Changing a minibinder against 6-carboxy-5,6,7,8-tetrahydropterin synthase

The target is 6-carboxy-5,6,7,8-tetrahydropterin synthase, a bacterial enzyme.

Target sequence: MEEIELSKTFGFEAAHFLPNVPEGHKCKRMHGHSFRFAVYLKGEIDPHTGWIMDFGELKSIVKPILDEHLDHYVLNDVPGLENPTSENIAVWLWNQLKPKLPLLDKITLYETCTSSCVYRGPKK

The binder is a helical miniprotein of 91 residues that starts as: GRREDELAEYTIEAIREAAESGDRDAVRDAKRLLRLMFRSPDFFVALAEELYENGLPAAVRFARRFFRRFIESFADEEDRETAAEAYRRLR

The two are predicted to dock like this:
């Protein structure tokens, strides 16, 4: 049985600040930010279709969550994102997506083009 | 709605800080928030309302440098008209 990982990149724009960083830190100030992240699914190839999941279906699950909760919002006012670090955003995204995407294996959130964090779900 | 109003409130505070300080980072952060406000006419209307309810002259001058260009950036003529009308009514 072949196991395949597939991924799709998504983005949204939002405002945030990091309330718990030291005074004077640049992230303490409210600012706009373009966020990018990748959703990774892992599973067996469906013998009929030949894929793990339709990318269009994946998009139709992820995009509403972004549009309803994150895109063009102030993240600090989103329940569960009062401290909206890249790490906490990745965990929040996992919690929203895992019930709808049983094959979700990891989320990579890109802080910059050269830095990211990876969340693979809760231990256990 | 609530999303538009919340973003407008934070954007006005950022504009005020940028206009008062002139700090490069504050100016950049204010511009990044302004970019979000021009996603649709509803965000622009919320911004315009906040400027006139709470607007200091310096904050209005800072924002005005971008208004015409941002209004013209809407592809839909109806959206442009809505934004322009909201701006005129609140002046």
């Amino acid at each position: 049985m072949e196991e395949i990982e597939l991924s799709k990149t998504f983005g949204f724009e939002a405002a945030h600040f990091l309330p718990n960083v030291p005074e004077g830190h640049k992230c303490k100030r409210m600012h706009g930010h373009s966020f990018r992240f990748a959703v990774y699914l892992k599973g067996e190839i469906d013998p009929h279709t030949g894929w793990i999941m339709d990318f269009g279906e994946l998009k139709s699950i992820v995009k509403p969550i972004l549009d309803e909760h994150l895109d063009h919002y102030v993240l600090n006012d989103v329940p569960g994102l009062e401290n909206p670090t890249s790490e906490n955003i990745a965990v929040w995204l996992w919690n929203q997506l895992k019930p709808k995407l049983p094959l979700l294996d990891k989320i990579t959130l890109y802080e910059t083009c050269t830095s990211s964090c990876v969340y693979r779900g809760p231990k256990k | 709605g609530r999303r538009e109003d919340e973003l407008a409130e934070y954007t006005i505070e950022a504009i005020r800080e940028a206009a008062e300080s002139g700090d490069r980072d504050a100016v950049r952060d204010a511009k990044r928030l302004l970019r979000l406000m021009f996603r649709s006419p509803d965000f622009f209307v919320a911004l315009a309302e906040e400027l006139y309810e709470n607007g200091l002259p310096a904050a209005v001058r800072f924002a005005r440098r971008f208004f015409r260009r941002f209004i013209e950036s809407f592809a839909d003529e109806e959206d442009r008209e809505t934004a322009a009308e909201a701006y005129r009514r609140l002046r």

The site on the target combines strand residues E13 to A15 and H31 to H33, loop residues R29, M30 and D71 to V74, and helix residues K26, D67 and D77. Every structure and outcome here comes from computer prediction, not from laboratory measurement.

Each round alters the best binder so far, the incumbent, and is compared with it. Changes carry forward only when a variant becomes the new incumbent. Residues belong to the binder unless marked as the target's.

Q: What does Y10E, on the binder's first helix, do?

A: Predicted binding is weaker. The tyrosine rests against target M30 and V74, whereas the glutamate variant cannot be placed reliably. A negative charge is probably a poor substitute for a ring beside those nonpolar side chains.

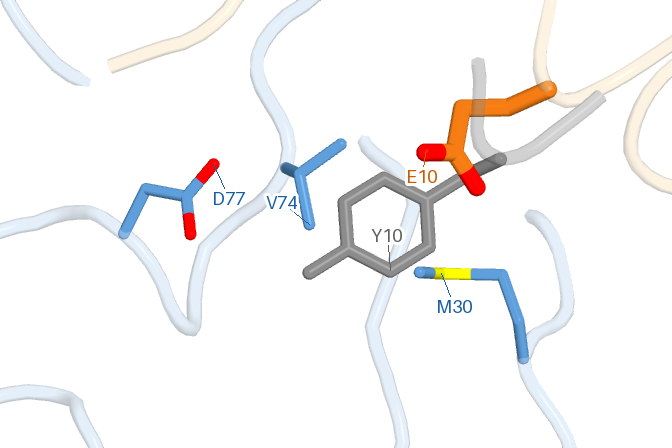
Y10E beside target M30, V74 and D77, with the old side chain in gray, the new one in orange and target residues in blue. These views use one predicted model apiece and draw its polar contacts as dashes; a bond that most other predictions lack is treated as absent in the text.

Q: What happens when R3E reverses a charge near the start of that helix?

A: It is predicted to weaken binding. R3 hydrogen-bonds to the backbone of target D71 and lies along target H72 and Y73. With glutamate, no dependable complex emerges, plausibly because it cannot donate that bond and brings an acid toward an acidic stretch.

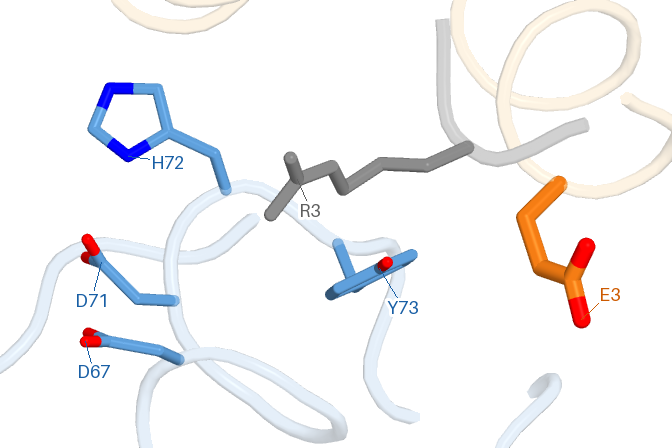
R3E with target D67, D71, H72 and Y73.

Q: D29E, on the second helix, keeps the charge and adds a carbon. How does it fare?

A: Predicted binding weakens. D29 sits against target R29 and H31, forming a salt bridge with the arginine. The variant's placement is uncertain, which suggests that reach matters here as well as charge.

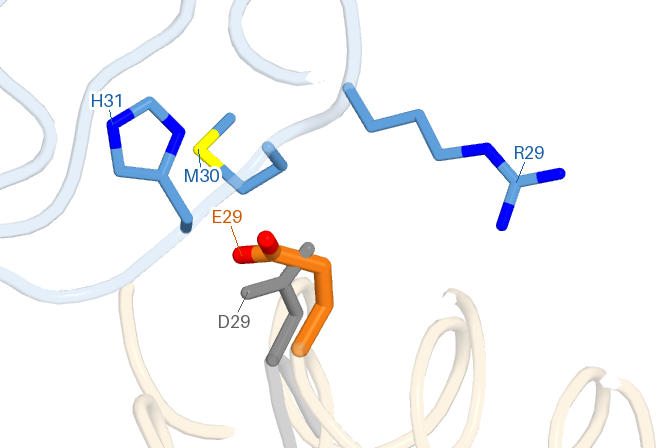
D29E near target R29, M30 and H31.

Q: What about L7I, an exchange of isomers in the first helix?

A: This is predicted to weaken binding. L7 only grazes target A15, H72 and V74, yet the variant has no trustworthy docked position. Such light contacts do not explain the result, though branching near the backbone generally suits a helix less well.

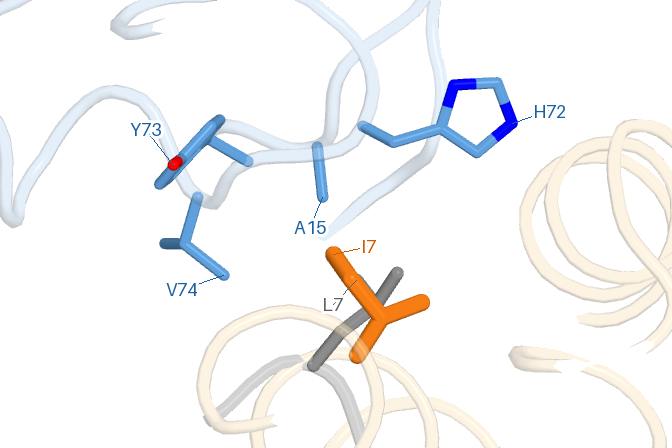
L7I alongside target A15, H72, Y73 and V74.

Q: What follows from E6R, another charge reversal in the first helix?

A: Predicted binding is stronger, and this variant becomes the incumbent. E6 holds a negative charge close to target D77, while R6 forms a salt bridge with it. Turning repulsion into attraction is the likely benefit.

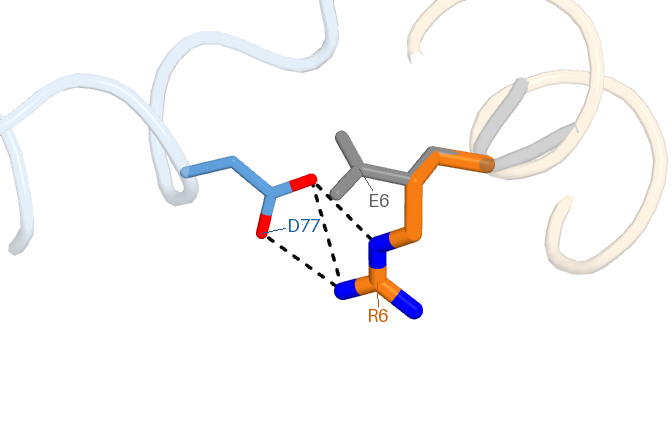
E6R and target D77.

Q: How does L33N, in the second helix, compare?

A: Predicted binding is far weaker. The leucine nestles against target M30 and H31, and with asparagine the binder finds no clear seat. A shorter, polar side chain presumably cannot supply the same nonpolar packing.

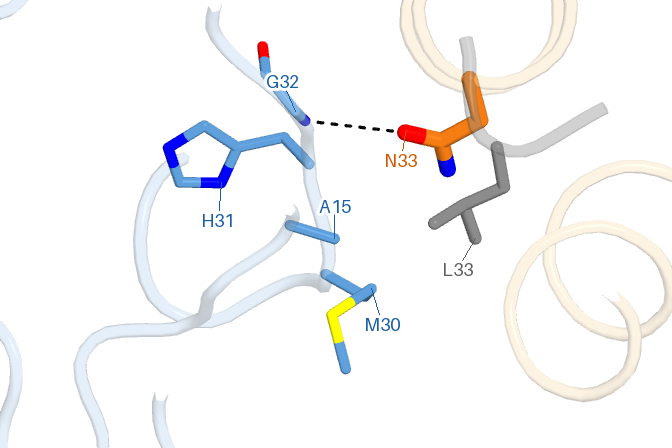
L33N with target A15, M30, H31 and G32.

Q: What if L7F puts a ring at position 7?

A: Predicted binding is essentially unchanged, so the incumbent keeps leucine. F7 makes fuller contact with target A15, H72 and V74 and adds target Y73, but binder L36 loses its packing against target A15 and H72. The gain and the loss may cancel.

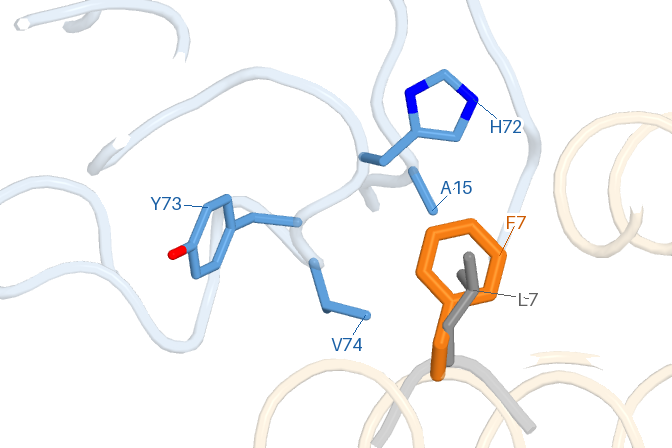
L7F beside target A15, H72, Y73 and V74.

Q: What do L36V and R39V do together?

A: They are predicted to weaken binding greatly. L36, on the second helix, touches target E13, A15 and H72, and its backbone hydrogen-bonds to that histidine. R39, in the following loop, pairs with target D71 and also touches target H72. The variant yields no reliable arrangement. Reduced packing, a missing salt bridge or both could be responsible.

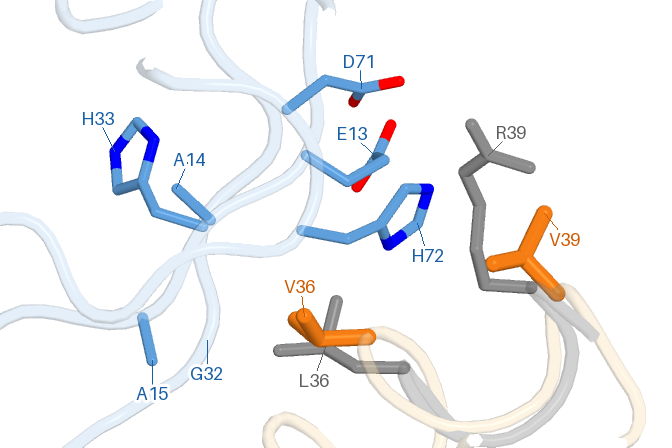
L36V and R39V with target E13 to A15, G32, H33, D71 and H72.

Q: And if Y10W and L36Y enlarge two interface side chains?

A: Predicted binding is much weaker. In the incumbent, Y10 covers target M30 and V74, and L36 fits against target E13, A15 and H72. The larger rings might crowd these surfaces, but the variant's geometry is unresolved and neither change is tested alone.

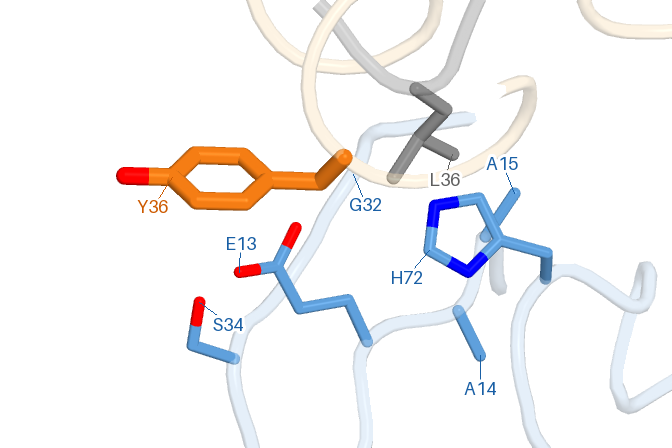
L36Y, with the variant laid onto the earlier design's pose, near target E13 to A15, G32, S34 and H72.

Q: Where does Y10K combined with R32E lead?

A: The pair is predicted to strengthen binding, and both enter the incumbent. K10 keeps the tyrosine's contact with target M30 but gives up target V74. E32, on the second helix, touches target G32 just as the arginine does. These contacts do not account for the gain. A better distribution of charge is possible, but neither change can claim the credit alone.

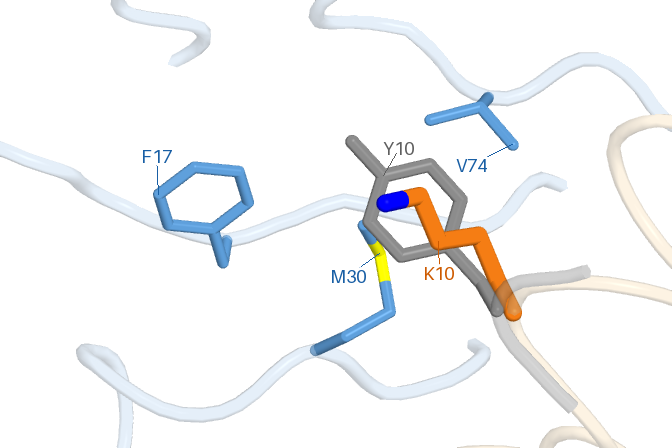
Y10K near target F17, M30 and V74.

Q: What is the effect of E4L, early in the first helix?

A: Predicted binding is weaker. Neither side chain holds a steady contact with the target. Elsewhere, L36 trades packing against target H72 for target G32, and D29 stops packing against target R29, so the effect may be an indirect shift in how the binder sits.

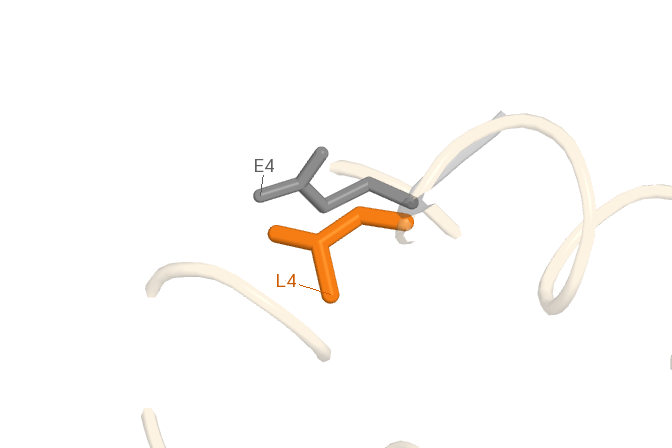
E4L, with no target residue close enough to be drawn.

Q: Suppose K10Y restores the tyrosine while L36V shortens the leucine. What then?

A: Binding is predicted to weaken. Position 10 still touches target M30. V36 keeps most of the leucine's contacts but exchanges target A15 for target G32. Meanwhile R3 moves its hydrogen bonds from the backbone of target D67 and D71 to that of target E68 and H69, and E17 loses its salt bridge with target R29. This wider rearrangement may be the cost, though it cannot be assigned to either change.

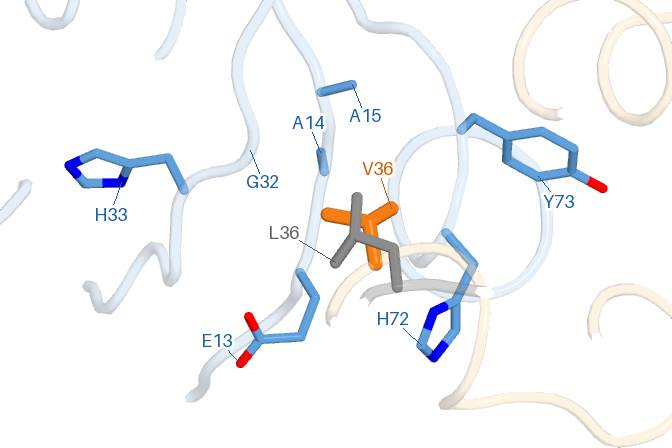
L36V among target E13 to A15, G32, H33, H72 and Y73.

Q: How does K10R, one positive side chain for another, turn out?

A: Predicted binding stays about the same, and lysine remains. Arginine reaches target V74 as well as target M30, a reminder that an added contact need not bring an advantage.

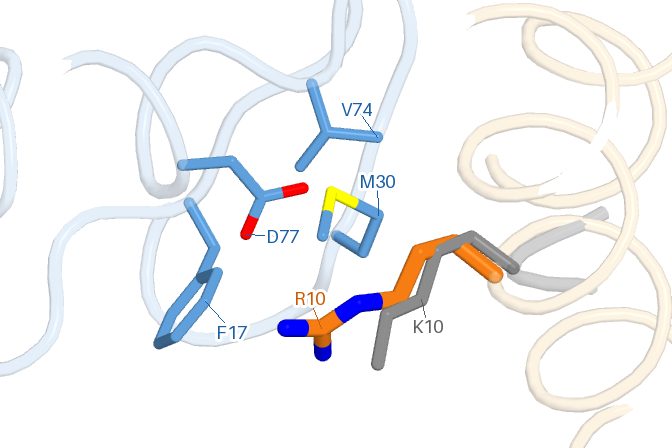
K10R with target F17, M30, V74 and D77.

Q: What comes of R3M together with D29P?

A: The combination is predicted to weaken binding. M3 lies against target H72 and Y73 but lacks the arginine's hydrogen bonds to the backbone of target D67 and D71. P29 still touches target R29 and H31, without the salt bridge, and L36 loses packing against target H72. The missing polar interactions could matter, as could proline's tendency to strain a helix, and this round cannot separate them.

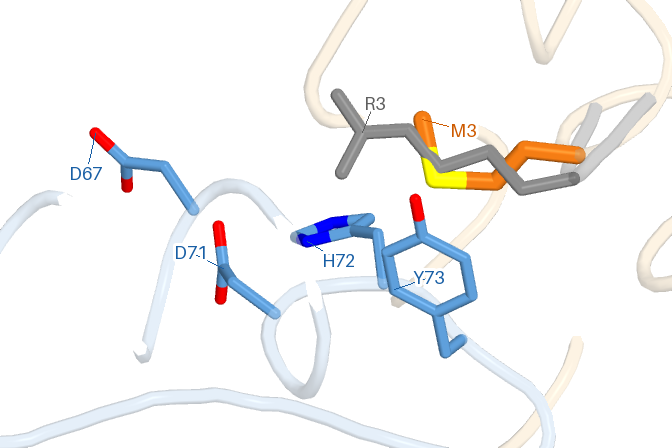
R3M beside target D67, D71, H72 and Y73.

Q: I12V removes one carbon from a side chain in the first helix. What results?

A: Predicted binding is stronger, and V12 joins the incumbent. Neither residue makes lasting contact with the target, so the interface offers no explanation. An adjustment within the binder's own fold is one possibility.

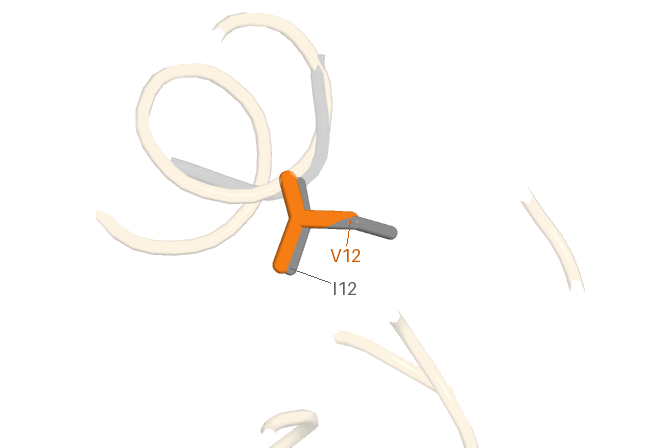
I12V, with no target residue near enough to show.

Q: What does D29L do in the second helix?

A: It is predicted to weaken binding sharply. The aspartate meets target R29 and H31, and the leucine variant has no well-defined position. Leucine cannot form the salt bridge to target R29. Taken with the glutamate and proline variants, this suggests a preference for a side chain that is both short and acidic.

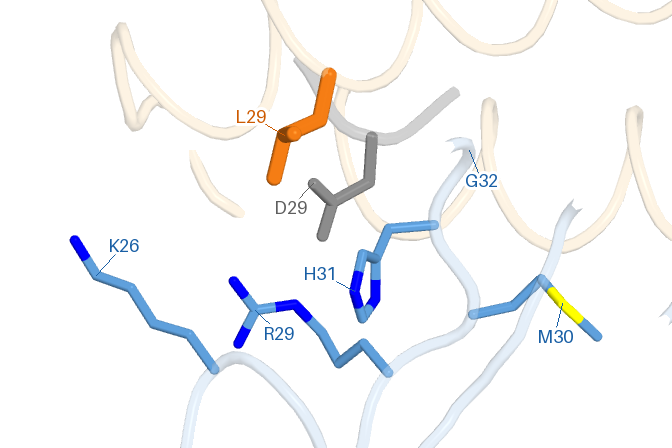
D29L near target K26 and R29 to G32.

Q: How about L33S, one turn farther along?

A: Predicted binding is far weaker. L33 now contacts target A15, M30 and H31, and serine leaves no credible model of the complex. As with asparagine, the likely cause is the loss of a nonpolar anchor.

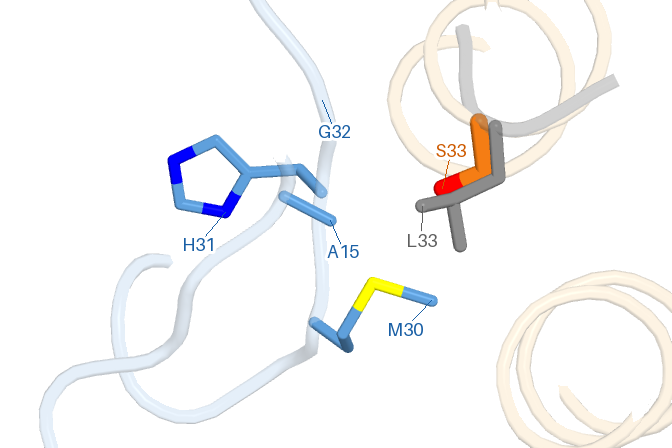
L33S with target A15, M30, H31 and G32.

Q: What does E4L do in the present incumbent?

A: Here it is predicted to strengthen binding, and it is kept. E4 has no steady partner, whereas L4 reaches target H72. S40 also gains packing against that histidine, and L33 against target G32. In exchange, D29 loses target H31, and L36 loses packing against target A15 and H72. Only I12V distinguishes this background from the earlier E4L round, so the value of a change can apparently depend on a residue outside the interface.

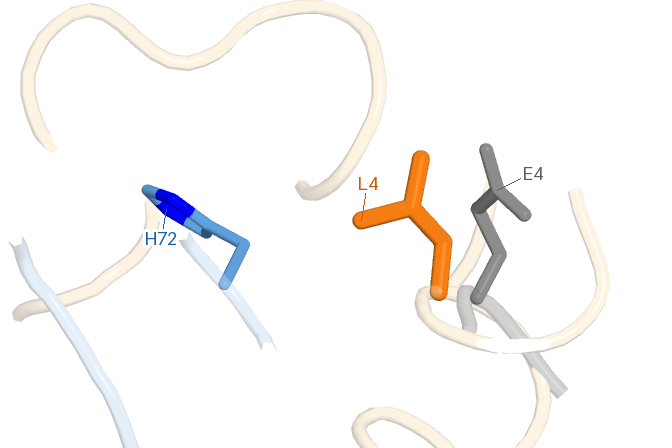
E4L and target H72.

The best design overall carries E4L, E6R, Y10K, I12V and R32E. Its predicted binding is far stronger than that of the start, and its interface is modelled with confidence.

Final sequence: GRRLDRLAEKTVEAIREAAESGDRDAVRDAKELLRLMFRSPDFFVALAEELYENGLPAAVRFARRFFRRFIESFADEEDRETAAEAYRRLR

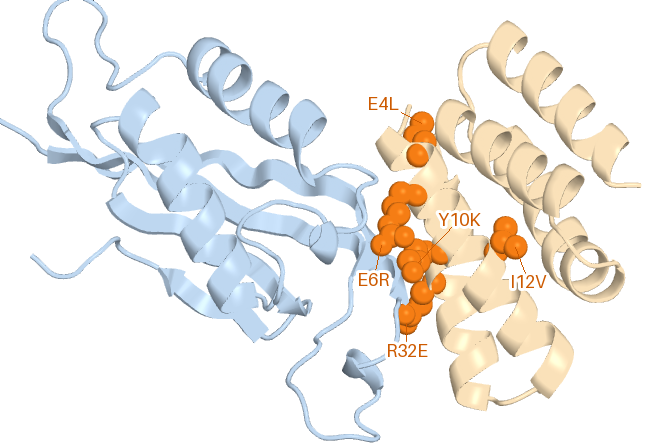
The whole final complex, with the target in pale blue, the binder in pale orange and side chains that differ from the start as orange spheres.

What, then, does this target want from a binder? On the second helix, the predictions favor leucine at 33 against target A15, M30, H31 and G32, and aspartate at 29 paired with target R29. They also favor keeping leucine at 36 against target E13 and A14, although its replacements appear only alongside other changes.

On the first helix, they favor arginine at 3 to hydrogen-bond with the backbone of target D71, and arginine at 6 to pair with target D77. Lysine and arginine serve about equally at 10, over target M30, in designs that carry E32. Target H72 gathers contacts from R3, L4, L7, S40, F43 and the backbone of L36, with L4 favored only when V12 is present.

Above all, the predictions argue against small polar residues at 33 and leucine at 29. They also disfavor glutamate at 3, 6, 10 or 29, isoleucine at 7, and the tested combinations that shrink or enlarge the side chain at 36.